# Side-chain substitutions in a minibinder against a UPF0175 family protein

The target is a UPF0175 family protein from a Chloroflexota bacterium.

Target sequence: MTTDEVVLEVRLPRELALAMQTAGLEETALPDEMRKALAISLFRRGLFSIGKAAELAGVPLAEFMELLVENRVPVAEYSPEEVERDAATIERAER

Starting minibinder: PSEEIKEKLDILRELADKIPNERAADIQRDDADYLEEKVKSGEMDKEDFIKGYKFILAQILSILKAEAAQ

The predicted pose of the binder on its target:
């Protein structure tokens, strides 16, 4: 059977892997943590849409948005109500 | 999807079309498509759709504002 996945091997210096475990990053949790970190990075850099990043991270969209907040990823602070009052937005919606 | 959801998806797509960088615009269009797909499949209820909409809308407006400031 073929799979629609790519398998990657990651080699870490032993000393750094031990330091990560001391910092609380258990080896069994590393694959999930690496996917989340990569998804956050690709989204922040504008390389992935938020939906694609959530898929990479393996979490629902709402949870991924929480990860962005926890990782202090800058996000715009407009509310939809403020935007809907904006004459330019209303004019665009009327087309 | 409800008429409100369709209107919000139209807003996202119209604003994304104003982004001059086509790759950046495509990324935002992909997010509108993502929201639409998840609502249609039932994986996302209206409350979660609104949260995603607010986030994506804010992102698009931030991009457009940054370009207007140049």

All structures and binding outcomes here come from computation, not from measurement.

## D31F + Q59R

Would this candidate lose grip on the target?

Result: Yes, its predicted grip loosens sharply.

In the starting design, binder D31 hydrogen-bonds to the backbone of target I50 and G51, while binder Q59 rests against target F43. The candidate has no reliably modelled position. A phenylalanine side chain cannot make those hydrogen bonds, a plausible cause, though the arginine may also contribute.

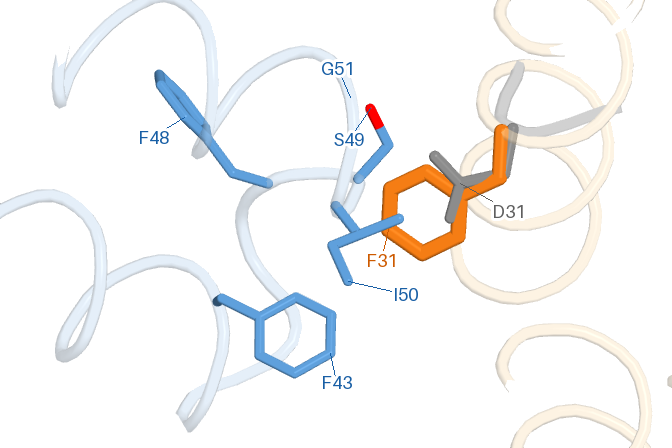
D31F overlaid on the starting pose, with the old side chain gray, the new one orange, and target residues including S49, I50 and G51 blue. Throughout, dashed lines are the polar contacts of just the one model drawn; some don't hold up in repeat predictions, and the text doesn't count them.

## I56R + L57Y + Q59N

How do these substitutions affect affinity?

Result: Predicted affinity falls steeply.

Binder I56 originally grazes target I50, and binder L57 and Q59 meet target V83 and F43, respectively. All three partners are hydrophobic, so added charge and polarity may suit them poorly. Without a dependable model of the new complex, no one substitution can be blamed.

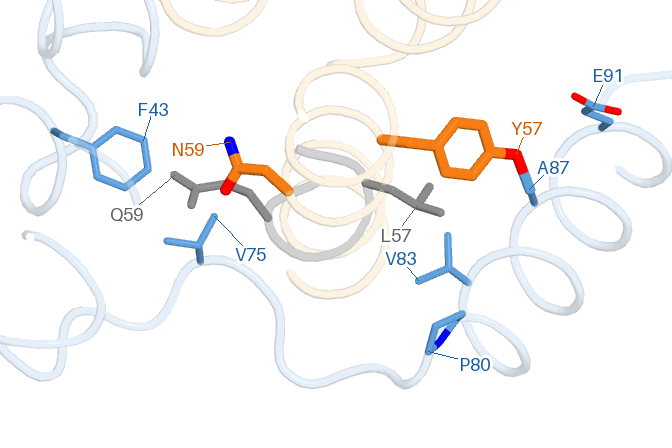
L57Y and Q59N, with target residues including F43, V75 and V83.

## D31E + K54E + I56V

What affinity change is expected for this candidate?

Result: A large predicted decrease, so the starting design remains the current lead.

D31E lengthens the side chain that bonds to the target backbone, K54E reverses a charge with no consistent target partner, and I56V trims a marginal contact with target I50. No convincing complex emerges. Glutamate may misplace the hydrogen-bonding group, but its effect is not isolated.

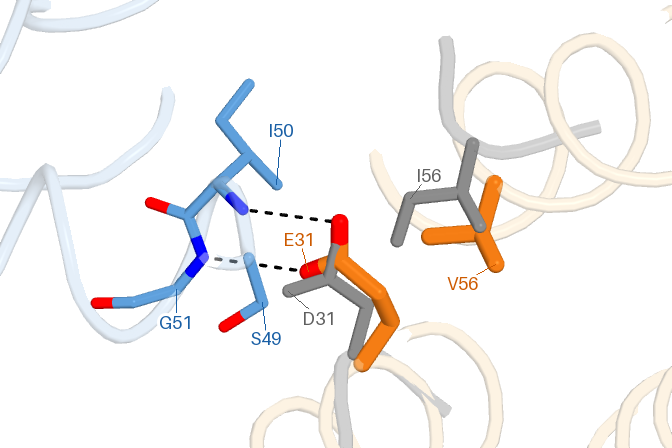
D31E and I56V with target S49, I50 and G51.

## I27L

Does I27L leave binding unchanged?

Result: No, predicted binding goes up, and this candidate becomes the current lead.

Binder I27 touches target S49. Leucine keeps that contact and also reaches target F48. The two side chains are the same size but branch at different points, so the gain probably comes from a shape that brings hydrophobic surface closer to the target's loop.

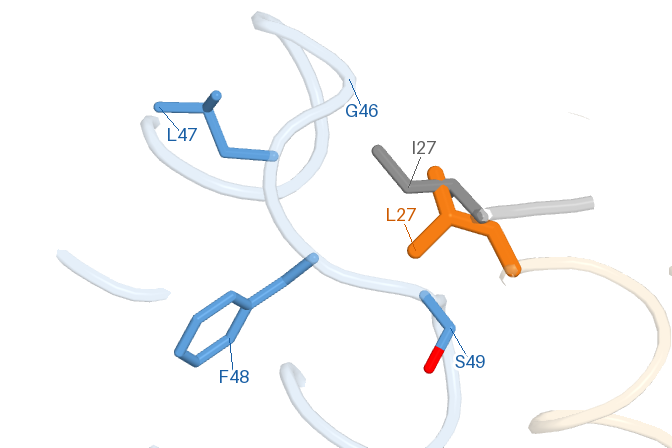
I27L beside target G46, L47, F48 and S49.

## D31Q + L57F

Does this pair help or hurt?

Result: It helps predicted binding, and both substitutions join I27L in the current lead.

Binder L57 had no steady partner in the previous lead, whereas F57 lies against target A76, E77 and Y78. Binder Q31 keeps the hydrogen bond to the target's I50 backbone but gives up those to S49 and G51.

The binder also shifts. Its Y34 gains target I50, and its D48 and K51 reach target M65, while the losses include a salt bridge between binder D30 and target K52. The new packing may outweigh what is lost, though neither substitution can take sole credit.

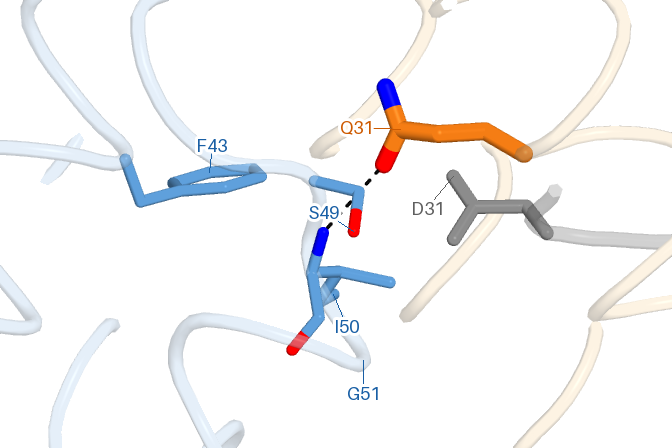
D31Q with target F43, S49, I50 and G51.

## Q31N + A58N

Would this candidate hurt the binder's grip?

Result: Yes, it is predicted to weaken binding.

Binder N31 makes the same contacts as Q31. Binder A58 sits against target V75 and A76, while N58 meets P74 and V75. Elsewhere, binder F57 loses target E77, and binder Q59 loses target G46 and its hydrogen bond to the F48 backbone. A larger, polar residue at 58 may fit this nonpolar stretch badly, but the pair cannot establish that.

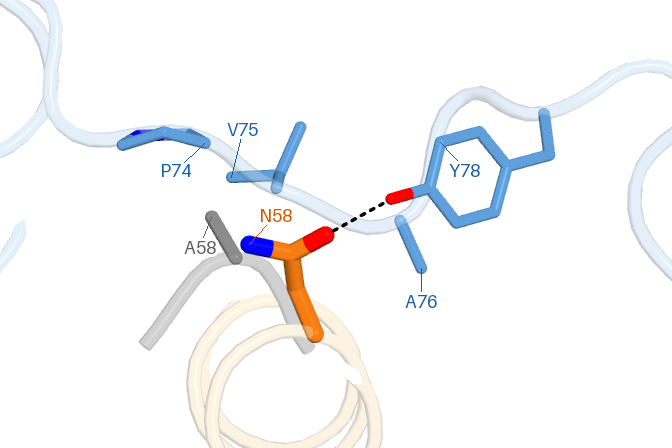
A58N with target P74, V75, A76 and Y78.

## I11L

If the I11L variant were made, would it lose grip?

Result: Yes, its modelled grip loosens.

Binder I11 contacts target Y78, and leucine trades that for target P80 and V83. The aromatic partner may be the better one in this pose. The same swap helped at binder position 27, so even a conservative substitution depends on its surroundings.

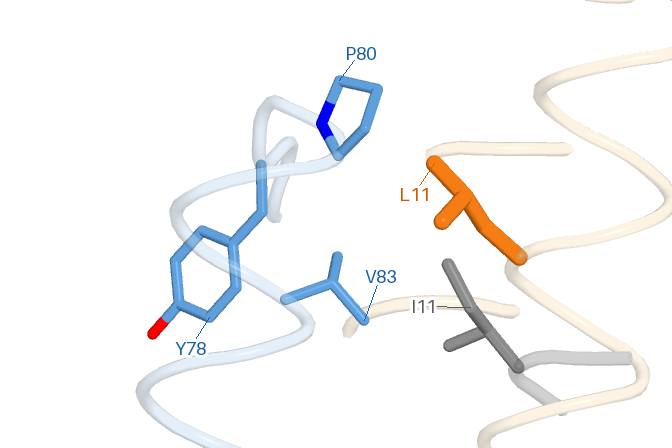
I11L with target Y78, P80 and V83.

## A58N

What effect does A58N alone have on affinity?

Result: Computed affinity drops sharply.

With alanine gone from its place against target V75 and A76, the binder can no longer be positioned with confidence. This isolates A58N as harmful and suggests that the site suits a small, nonpolar side chain. The contacts do not explain why the damage is milder alongside Q31N.

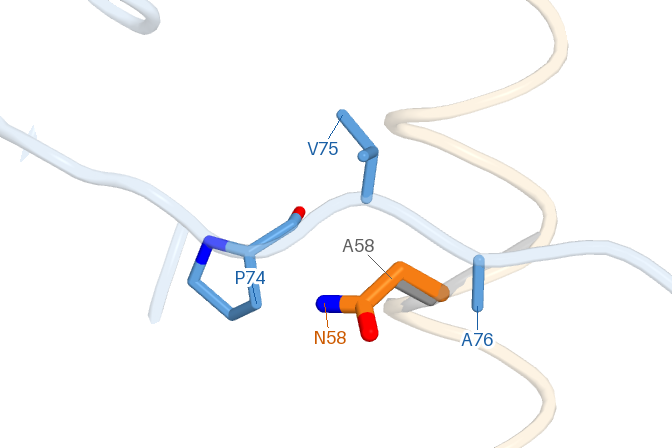
A58N overlaid on the current lead's pose, with target P74, V75 and A76.

## Q59M

What is the expected affinity change for Q59M?

Result: A large decrease is predicted.

Binder Q59 touches target F43 and G46 and hydrogen-bonds to the backbone of F43 and F48. Methionine has similar reach but no amide, and the candidate finds no trustworthy binding position. A polar group probably matters here: even hydrophobic target residues offer polar backbone atoms.

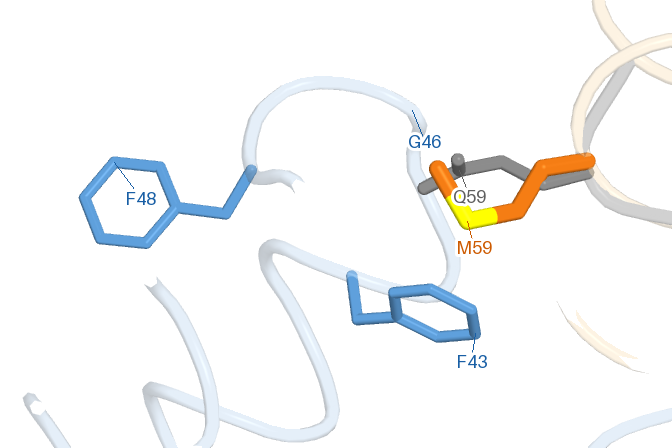
Q59M overlaid on the current lead's pose, with target F43, G46 and F48.

## R23K + Q31N + A58N

Does this combination leave binding unchanged?

Result: No, predicted binding goes down.

Neither arginine nor lysine at binder position 23 engages the target steadily, and N31 keeps the contacts of Q31. Binder N58 now touches target P74, V75 and A76, and binder L27 gains target L47. Yet binder F57 and Q59 suffer the same losses as with Q31N + A58N. Accommodating asparagine at 58 may disturb its neighbours.

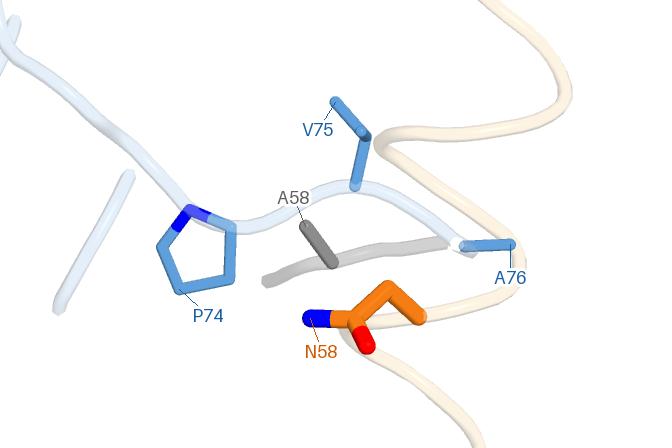
A58N beside target P74, V75 and A76.

## E14P + Q31F + D48N

Do these substitutions help or hurt?

Result: They hurt predicted binding badly.

In the current lead, binder E14 brushes target I90, binder Q31 bonds to the target's I50 backbone, and binder D48 rests on target M65. The candidate yields no reliable complex. Phenylalanine again removes hydrogen bonding at 31, and proline may disrupt the binder's first helix, but the effects cannot be separated.

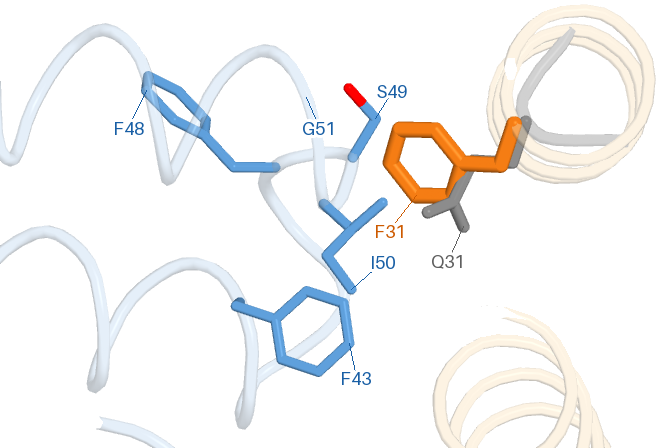
Q31F overlaid on the current lead's pose, with target residues including S49, I50 and G51.

## G52I

Would G52I hurt the binder's grip on the target?

Result: Yes, modelled binding weakens greatly.

Binder G52, in the third helix, only skims target I50 and M65. Isoleucine might seem a good match for those hydrophobic neighbours, but it leaves the binder without a well-defined placement. There is probably too little room for a branched side chain.

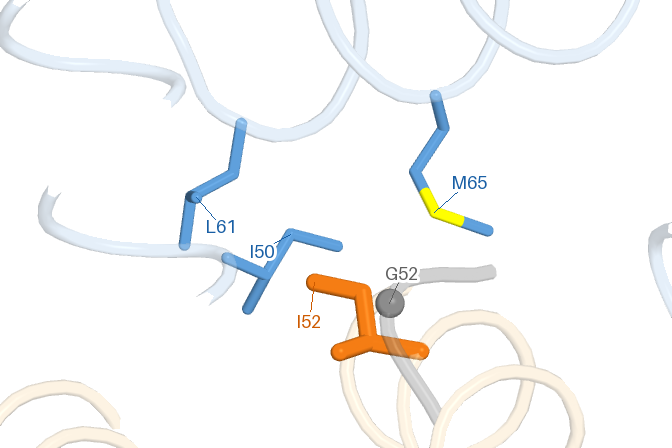
G52I with target I50, L61 and M65.

## M44R + F57Y + A58G

Would this candidate lose grip on the target?

Result: Yes, its predicted grip is far looser.

Binder M44, in a loop, contacts target L61, while binder F57 and A58 together cover target V75 through Y78. The substitutions add a charge, add a hydroxyl and remove a methyl group, and no credible complex results. Each could erode hydrophobic packing, and glycine may also destabilize the helix.

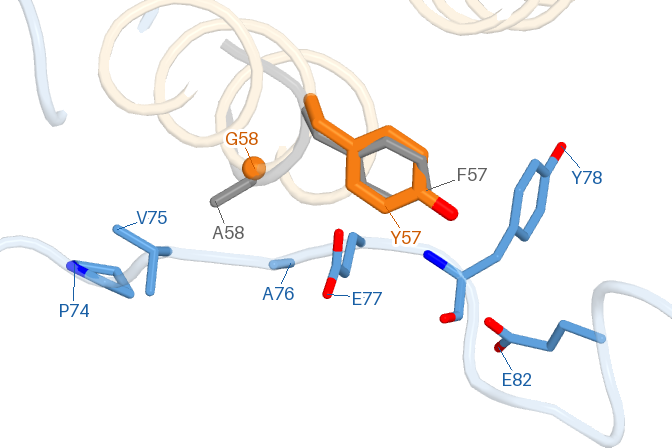
F57Y and A58G overlaid on the current lead's pose, with target residues including V75, A76, E77 and Y78.

## Q31N + K51L + F57L

How does this combination affect affinity?

Result: Predicted affinity increases, and all three substitutions enter the current lead.

Binder K51 touched target M65 and formed a salt bridge with target E66. Leucine gives up the bridge and packs against target M65 and V69, a plausible hydrophobic gain, though it is not tested alone. Binder N31 and L57 keep their predecessors' contacts, so position 57 needs no aromatic ring here.

Binder I11, L27 and K54 also gain target V83, L47 and A76, respectively. Binder Q59 again loses its bond to the target's F48 backbone, which suggests that this bond is dispensable.

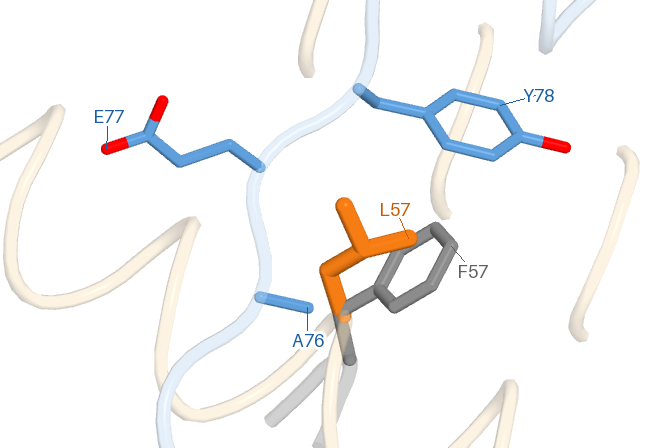
F57L with target A76, E77 and Y78.

## I11F + K54I

What affinity change is expected for this pair?

Result: A large computed decrease.

Binder K54 now lies along target V75 to E77, with a backbone-to-backbone hydrogen bond to A76 and a salt bridge to E77. Isoleucine makes neither and touches target V75 and P80. Binder F11 meets target A87 instead of V83.

The binder shifts, gaining polar contacts with target E84 but bringing its E14 near the like-charged target E91. Binder L57 loses target A76 and Y78, and binder A58 loses A76 too. Slipping off this loop likely explains the drop, and either substitution could cause it.

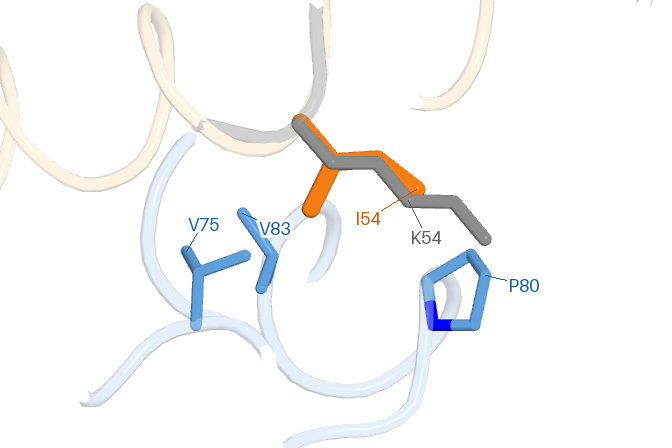
K54I with target V75, P80 and V83, the old binder overlaid on the new pose.

## Y34H + G52W

Does this pair leave binding unchanged?

Result: No, predicted binding falls a long way.

Binder Y34 spans target I50, G51 and L61, while binder G52 lightly touches target M65. The candidate cannot be placed reliably. Histidine offers a smaller, more polar ring, and tryptophan may crowd position 52 as isoleucine seemed to. Either could be responsible.

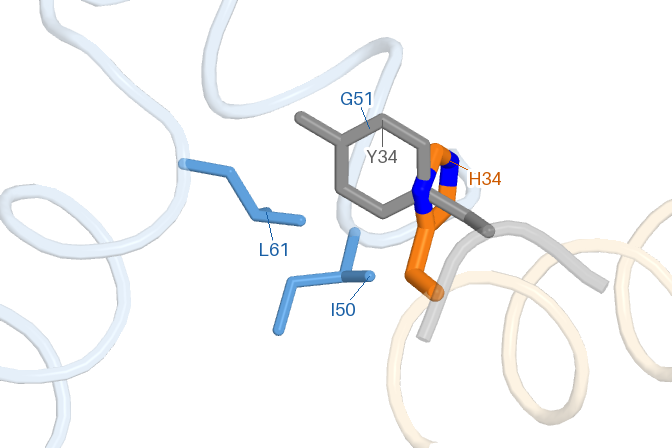
Y34H with target I50, G51 and L61.

## What this target wants from a binder

The best design comes from the Q31N + K51L + F57L candidate and is predicted to bind far better than the start. Its net substitutions are I27L + D31N + K51L, since position 57 has returned to leucine.

Final sequence: PSEEIKEKLDILRELADKIPNERAADLQRDNADYLEEKVKSGEMDKEDFILGYKFILAQILSILKAEAAQ

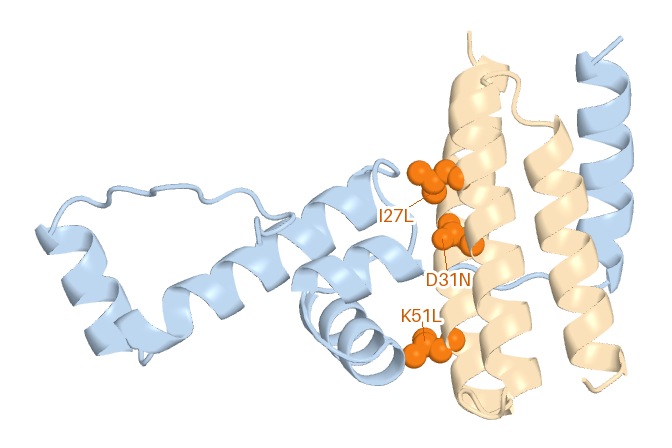
The final complex, with the target pale blue, the binder pale orange and side chains that differ from the start as orange spheres.

On the binder's second helix, the predictions favor leucine at 27 against target L47 to S49, and a side chain at 31 that hydrogen-bonds to the target's I50 backbone. Both glutamine and asparagine appear there in improved candidates. Binder Y34 and the loop residue M44 cover target L61.

On the third helix, they favor hydrophobic packing: binder L51 on target M65 and V69, leucine or phenylalanine at 57 along target A76 to Y78, and a small alanine at 58. Binder F55, never substituted, sits among target F43, M65, L68, V69, V73 and V75. Polar contacts accompany this packing, with binder Q59 bonding to the target's F43 backbone and binder K54 pairing with target E77. On the first helix, isoleucine remains the preferred residue at 11.

Single substitutions argue against isoleucine at binder position 52, asparagine at 58, methionine at 59 and leucine at 11. Phenylalanine at 31 and replacements for Y34 or K54 also look unfavorable, although that evidence comes only from combinations.